# Designing a minibinder for Grainyhead-like protein 1 homolog

Target sequence: MKRMACVAEEDICVPQPKKPKVDLQRRVLLYVRKECDEVFDALMLRSPTLNALTEAISEKYALPIDKKARVYQKSKKGVLVNMDDNMIQHYSNEDTFILAVESSAESFRVTLSEI

Starting binder: SEREARRRIREGVREIRREYPNAPYEIFYQPNSKEAIARFRLRDYYIYLFYNLRRDEMDEFRLPRRPSQ

Here is the predicted structure of the unmutated complex.
Amino acid sequence: MKRMACVAEEDICVPQPKKPKVDLQRRVLLYVRKECDEVFDALMLRSPTLNALTEAISEKYALPIDKKARVYQKSKKGVLVNMDDNMIQHYSNEDTFILAVESSAESFRVTLSEI
Amino acid sequence: SEREARRRIREGVREIRREYPNAPYEIFYQPNSKEAIARFRLRDYYIYLFYNLRRDEMDEFRLPRRPSQ
Repeated sequence: MKRMACVAEEDICVPQPKKPKVDLQRRVLLYVRKECDEVFDALMLRSPTLNALTEAISEKYALPIDKKARVYQKSKKGVLVNMDDNMIQHYSNEDTFILAVESSAESFRVTLSEI
Repeated sequence: SEREARRRIREGVREIRREYPNAPYEIFYQPNSKEAIARFRLRDYYIYLFYNLRRDEMDEFRLPRRPSQ
């Protein structure tokens, strides 16, 4: 849910029943691990966007991948697909991937492989 | 240490259990990030607590079983 521009100071809307404190900012929780690891890490995205994904990966693994990362998803059959915001918006919480990060001089390649 | 992280997350679990005494929950420890996580399963959503040893911080998130649309 987006914040309404006038909601803070105007008392003109009929109040809706509110669910208890469920995150309306659309955070997304993923589980990821590198292929060499056995245990998955929790990766919390602030929003279902590519930028939020790269920020979370960078923070968790101390990698400078936020602005120059190329991000892909790999299907179970090995099909490599460019990742964008629309794909991430359809993720479910606790979706699980194998994470691969490859570095070059000016860029990073991030791949989330379906299990 | 894992023992300290689990101790701290159990303090948070106790607080959530005051509101939801019958919600099933599970505790995990993640050594790479040095975090303990508690997950409570409610009808339409999960409650997650994260305690990070490095930051000495407890965070709480209430997430639907699917992202909001």

All structures and binding changes here are computed predictions, not measurements.

## Mutant 1

Q: Do Arg39Ala and Tyr48His improve predicted binding?

A: No, it worsens. In the parent sequence, Arg39 forms a salt bridge with target Glu94, while Tyr48 hydrogen-bonds to Glu94 and rests against target Leu29. The mutant has no reliable docked structure, perhaps because alanine lacks the charge and histidine the reach.

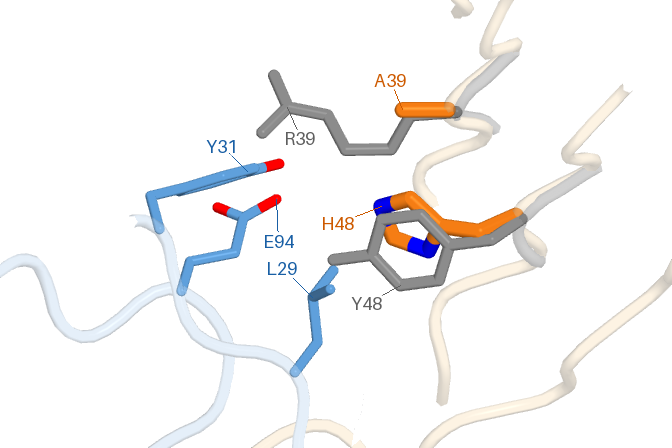
Tyr48His and Arg39Ala overlaid on the parent pose near target Leu29, Tyr31 and Glu94, with old side chains gray, new ones orange and target residues blue. Only one of the repeated predictions is pictured each time, with dashes for its possible hydrogen bonds; the discussion ignores those that don't recur across predictions.

## Mutant 2

Q: Suppose Gln30Arg, Arg39Lys and Ser68Tyr were present. Would predicted binding suffer?

A: No, it is about as good, and the parent sequence stays. Lys39 preserves the bridge to target Glu94. Arg30 keeps a hydrogen bond to target Phe40's backbone but loses Asp41 and Ala42, while Tyr68 picks up target Arg26 and Arg27. Gains and losses may cancel.

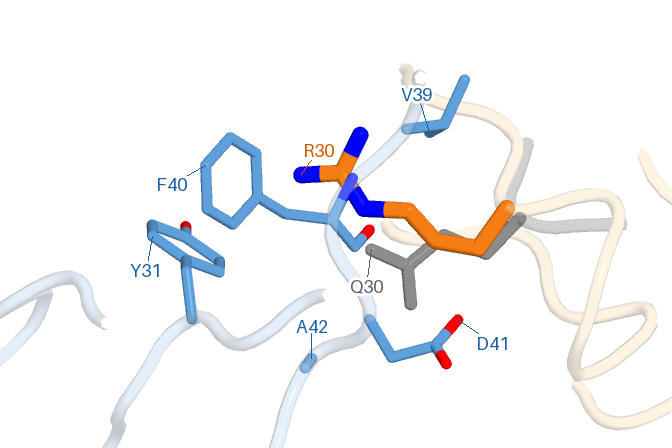
Gln30Arg near target Phe40, Asp41 and Ala42.

## Mutant 3

Q: How does Asn32His with Phe61Tyr stack up against the parent sequence?

A: Ahead in predicted binding, so both mutations carry forward. Asn32 simply touched target Asp41; histidine, a polar ring, adds a hydrogen bond to it and reaches target Tyr61. The binder's own Tyr61 keeps phenylalanine's contacts with target Arg27 and Met44. The new contacts suggest His32 helps, though neither mutation is tested alone.

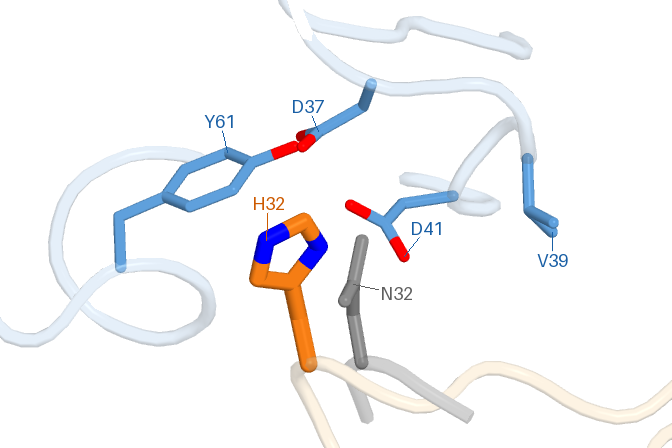
Asn32His near target Asp41 and Tyr61.

## Mutant 4

Q: Are Tyr45Phe, Phe50Met and Pro64Leu expected to strengthen binding?

A: No, they weaken it. Phe45 still meets target Lys21 and Val22, and Leu64 keeps the backbone hydrogen bond to target Asn93. Phe50, however, covered target Leu29, Ala42 and Met44, whereas methionine reaches only Met44. This hydrophobic patch probably suits a broad ring.

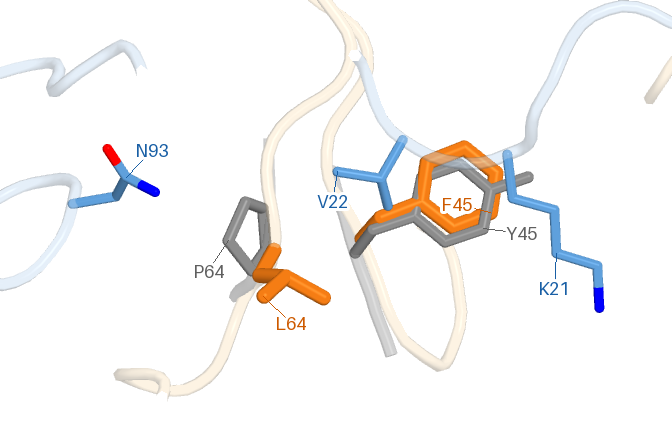
Tyr45Phe and Pro64Leu near target Lys21, Val22 and Asn93.

## Mutant 5

Q: With Tyr45Arg, Tyr46Phe and Tyr48Glu, would the binder be predicted to do worse?

A: Yes, far worse, with no dependable pose. Tyr45 lay against target Lys21 and Val22, and both other tyrosines against target Glu94. Glu48 would swap a hydrogen-bond donor for a charge that repels Glu94, and Arg45 may likewise repel Lys21.

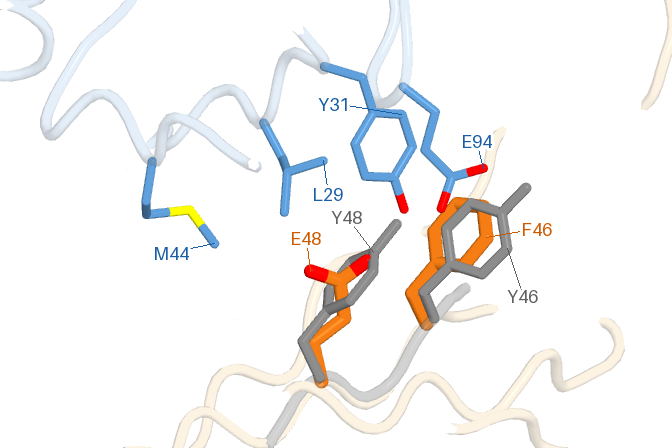
Tyr48Glu and Tyr46Phe overlaid on the parent pose near target Leu29 and Glu94.

## Mutant 6

Q: Where do Tyr46Lys and Phe50Tyr stand against the parent sequence?

A: Far behind in predicted binding, and the model cannot settle on a complex. Lys46 removes a ring from beside target Glu94, and Tyr50 would bring a hydroxyl to the greasy patch of target Leu29, Ala42 and Met44. Either could be costly.

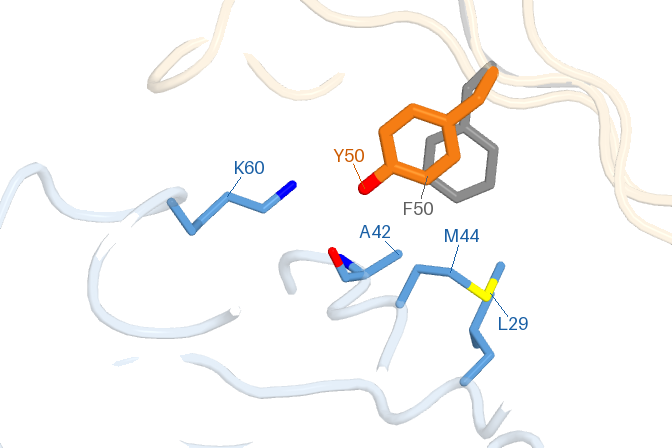
Phe50Tyr overlaid on the parent pose near target Leu29, Ala42 and Met44.

## Mutant 7

Q: Do Gln30Met, Tyr48Glu and Leu63Lys raise predicted affinity?

A: No, it falls sharply, and placement becomes uncertain. Methionine cannot reproduce Gln30's hydrogen bonds to target Lys60 and the Phe40 and Ala42 backbone. Glu48 again threatens repulsion from target Glu94, and Lys63 puts a charge where leucine nestled among target Arg27, Met44 and Asn93.

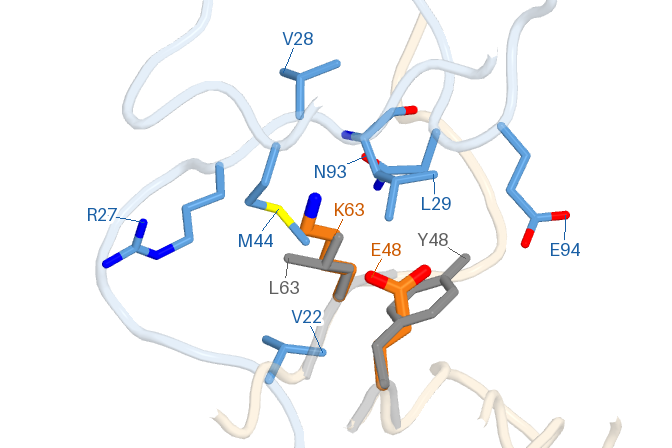
Leu63Lys and Tyr48Glu overlaid on the parent pose near target Leu29, Met44 and Glu94.

## Mutant 8

Q: Suppose the binder carried Gln30Lys and Leu63Tyr. Would it bind more poorly in the model?

A: Yes, much more poorly, with no convincing arrangement. Lys30 could repel target Lys60, glutamine's former partner. Yet mutant 2 tolerated a positive charge there, so suspicion also falls on Tyr63, possibly too bulky for leucine's niche by target Met44 and Asn93.

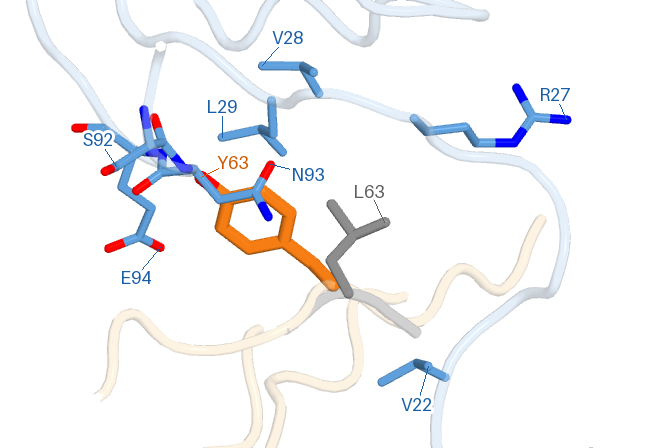
Leu63Tyr overlaid on the parent pose near target Arg27, Leu29 and Asn93.

## Mutant 9

Q: How do Tyr45Phe, Tyr61Val and Arg62Glu compare with the parent sequence?

A: Far behind, the model predicts, and it finds no trustworthy pose. Phe45 kept its contacts in mutant 4, making the others likelier causes. Val61 lacks the ring that lay on target Arg27 and Met44. Glu62 removes a like-charge pairing with target Lys19, but is shorter than the arginine that ran along Lys19, Lys21 and Val22.

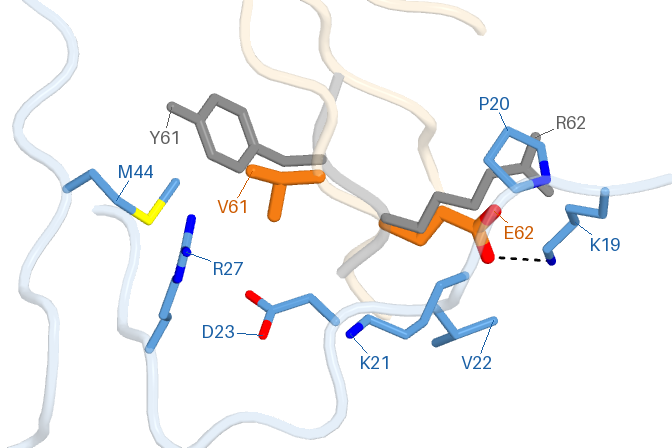
Arg62Glu and Tyr61Val near target Lys19, Lys21, Arg27 and Met44.

## Mutant 10

Q: Do Phe50Trp, Asp56Ser and Pro67Ser make the binder bind better in the model?

A: Yes, and all three join the parent sequence. Trp50 meets target Leu29, Ala42 and Met44 as phenylalanine did, plausibly covering them more fully, and binder Leu63 trades target Arg27 for Leu29. Position 56 makes no lasting contact and position 67 only grazes target Ser92, before and after, so tryptophan is the likeliest contributor, though not isolated.

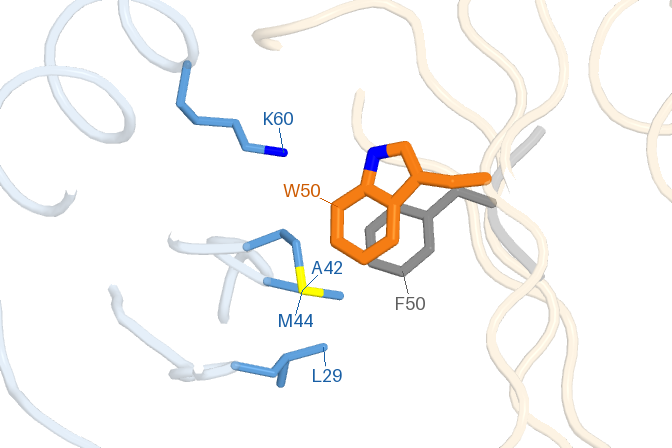
Phe50Trp near target Leu29, Ala42 and Met44.

## Mutant 11

Q: If His32Glu and Tyr61Arg were introduced, would predicted binding drop?

A: Yes, steeply, leaving no well-defined complex. His32 hydrogen-bonded to target Asp41, and binder Tyr61 leaned on target Arg27 and Met44. Both mutations set like charges together, glutamate by Asp41 and arginine by Arg27, so repulsion is a reasonable explanation.

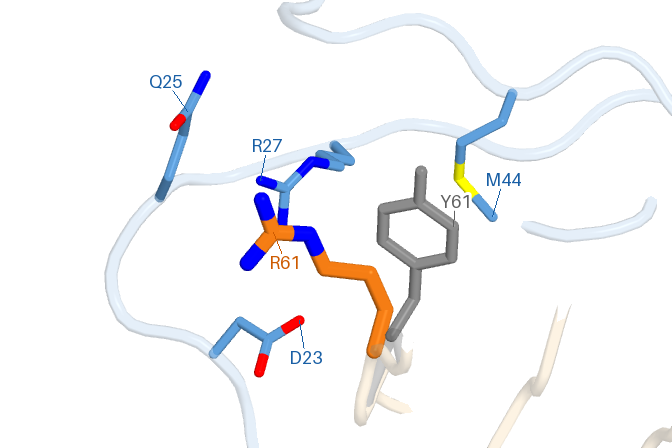
Tyr61Arg overlaid on the parent pose near target Arg27 and Met44.

## Mutant 12

Q: How does Trp50Met with Tyr61Ala fare against the parent sequence?

A: Far behind in predicted binding. Met50 again keeps target Met44 but loses Leu29 and Ala42, while Ala61 only brushes target Arg27 and Met44. A new salt bridge from binder Asp59 to Arg27 apparently cannot make up for the missing rings.

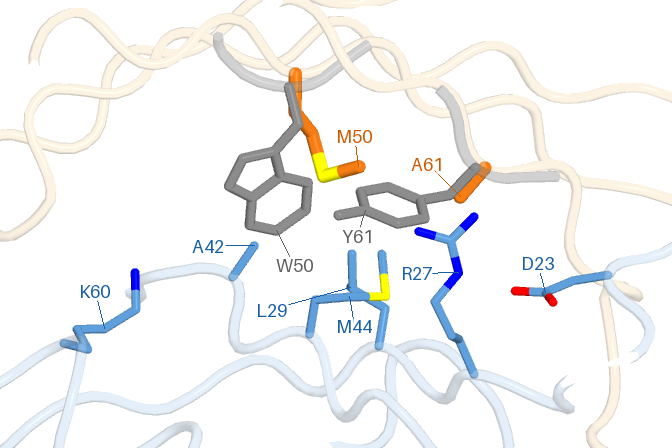
Trp50Met and Tyr61Ala near target Arg27, Leu29, Ala42 and Met44.

## Mutant 13

Q: Do Glu19Phe and Arg55Lys improve computed binding?

A: No, it stays about the same, and neither is kept. Phe19 loses glutamate's faint touch on target Lys18, and Lys55 loses arginine's salt bridge to target Glu59. Binder Tyr45 and Glu60 also lose their target contacts, suggesting that these interactions are dispensable.

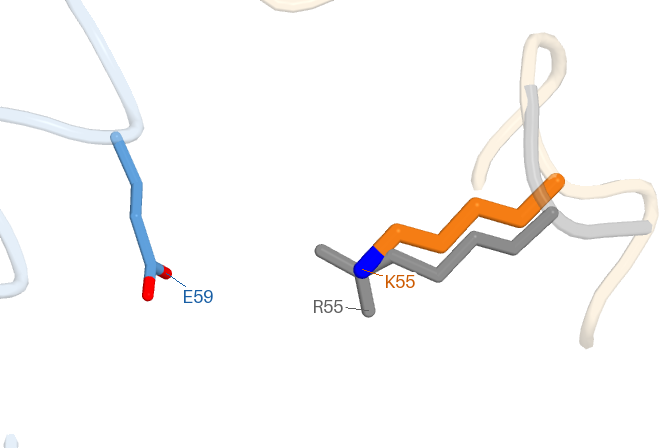
Arg55Lys near target Glu59.

## Mutant 14

Q: Suppose Ile9Val, Val13Ala and Pro64Leu were present. Would predicted affinity fall?

A: No, it holds about steady, and the parent sequence stays. Binder helix positions 9 and 13 have no persistent target contact either way. The pose shifts, and Leu64 loses target Val22 but keeps its hydrogen bond to target Asn93, which uses the binder's backbone and so needs no particular side chain.

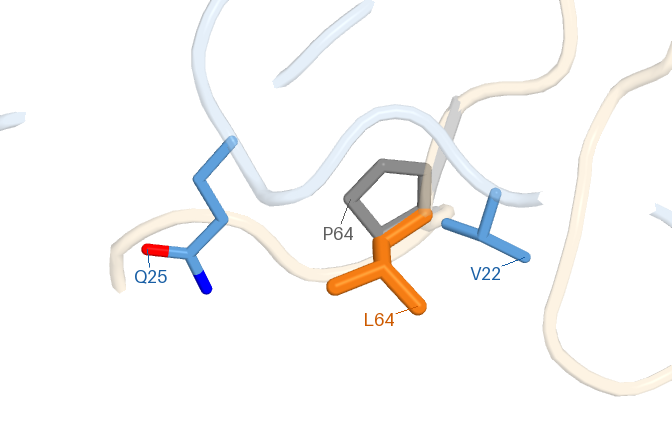
Pro64Leu near target Val22 and Gln25, with the old binder overlaid on the new pose.

## Mutant 15

Q: How do Val13Ala and Asp59Glu measure up to the parent sequence?

A: Ahead in predicted binding, and both are kept. Neither binder position has a steady partner on the target before or after, so contacts do not explain the gain.

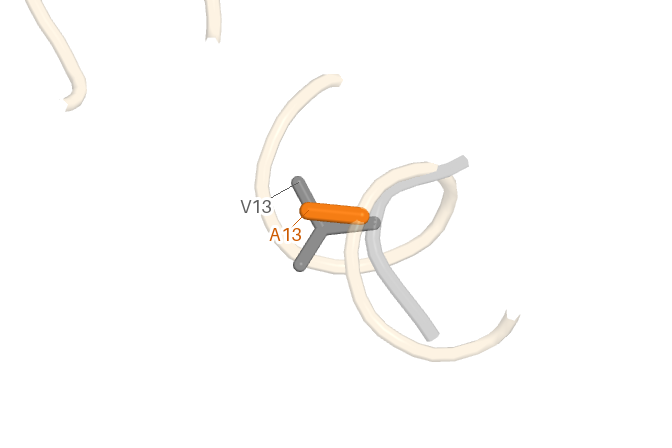
Val13Ala, with no target residue close enough to draw.

## Mutant 16

Q: Are Phe28Glu and Asn52Asp predicted to tighten binding?

A: No, it becomes much weaker. Phe28 only skimmed target Tyr31 and Ala42, Glu28 touches neither, and position 52 has no stable contact either way. Binder Tyr45 and Arg62 lose target Lys21. These small changes hardly explain the drop; the added negative charges might disturb the binder's sheet.

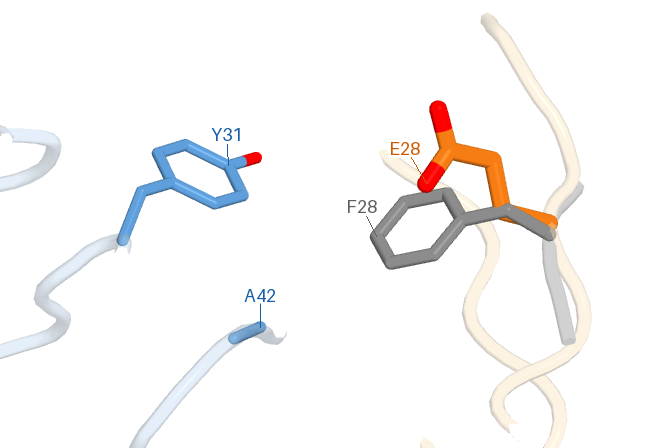
Phe28Glu near target Tyr31 and Ala42.

## The final design

Mutant 15 is the best design and is predicted to bind far better than the start. It carries Val13Ala, Asn32His, Phe50Trp, Asp56Ser, Asp59Glu, Phe61Tyr and Pro67Ser.

Final sequence: SEREARRRIREGAREIRREYPNAPYEIFYQPHSKEAIARFRLRDYYIYLWYNLRRSEMEEYRLPRRSSQ

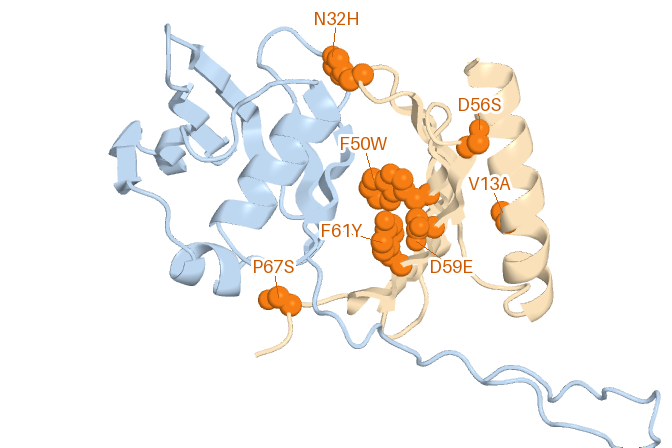
The final complex, with the target pale blue, the binder pale orange and side chains that differ from the start as orange spheres.

## What this target wants

The predictions favor a hydrophobic center over target Leu29, Ala42 and Met44: a large ring such as tryptophan at binder position 50, with leucine at 63 and an aromatic at 61, which also lies against target Arg27.

Around it, they favor matched polar partners. Target Glu94 pairs with arginine or lysine at binder position 39 and tyrosines at 46 and 48, and target Asp41 with binder His32. Binder Gln30 and Glu35 meet target Lys60, while the backbone of binder Arg62 and Pro64 hydrogen-bonds to target Asp23 and Asn93.

The models disfavor shrinking the rings at binder positions 50 and 61, putting charge or bulk at 63, and placing like charges beside target Glu94, Asp41 or Arg27. Because every mutant combines mutations, these single-position preferences remain inferences.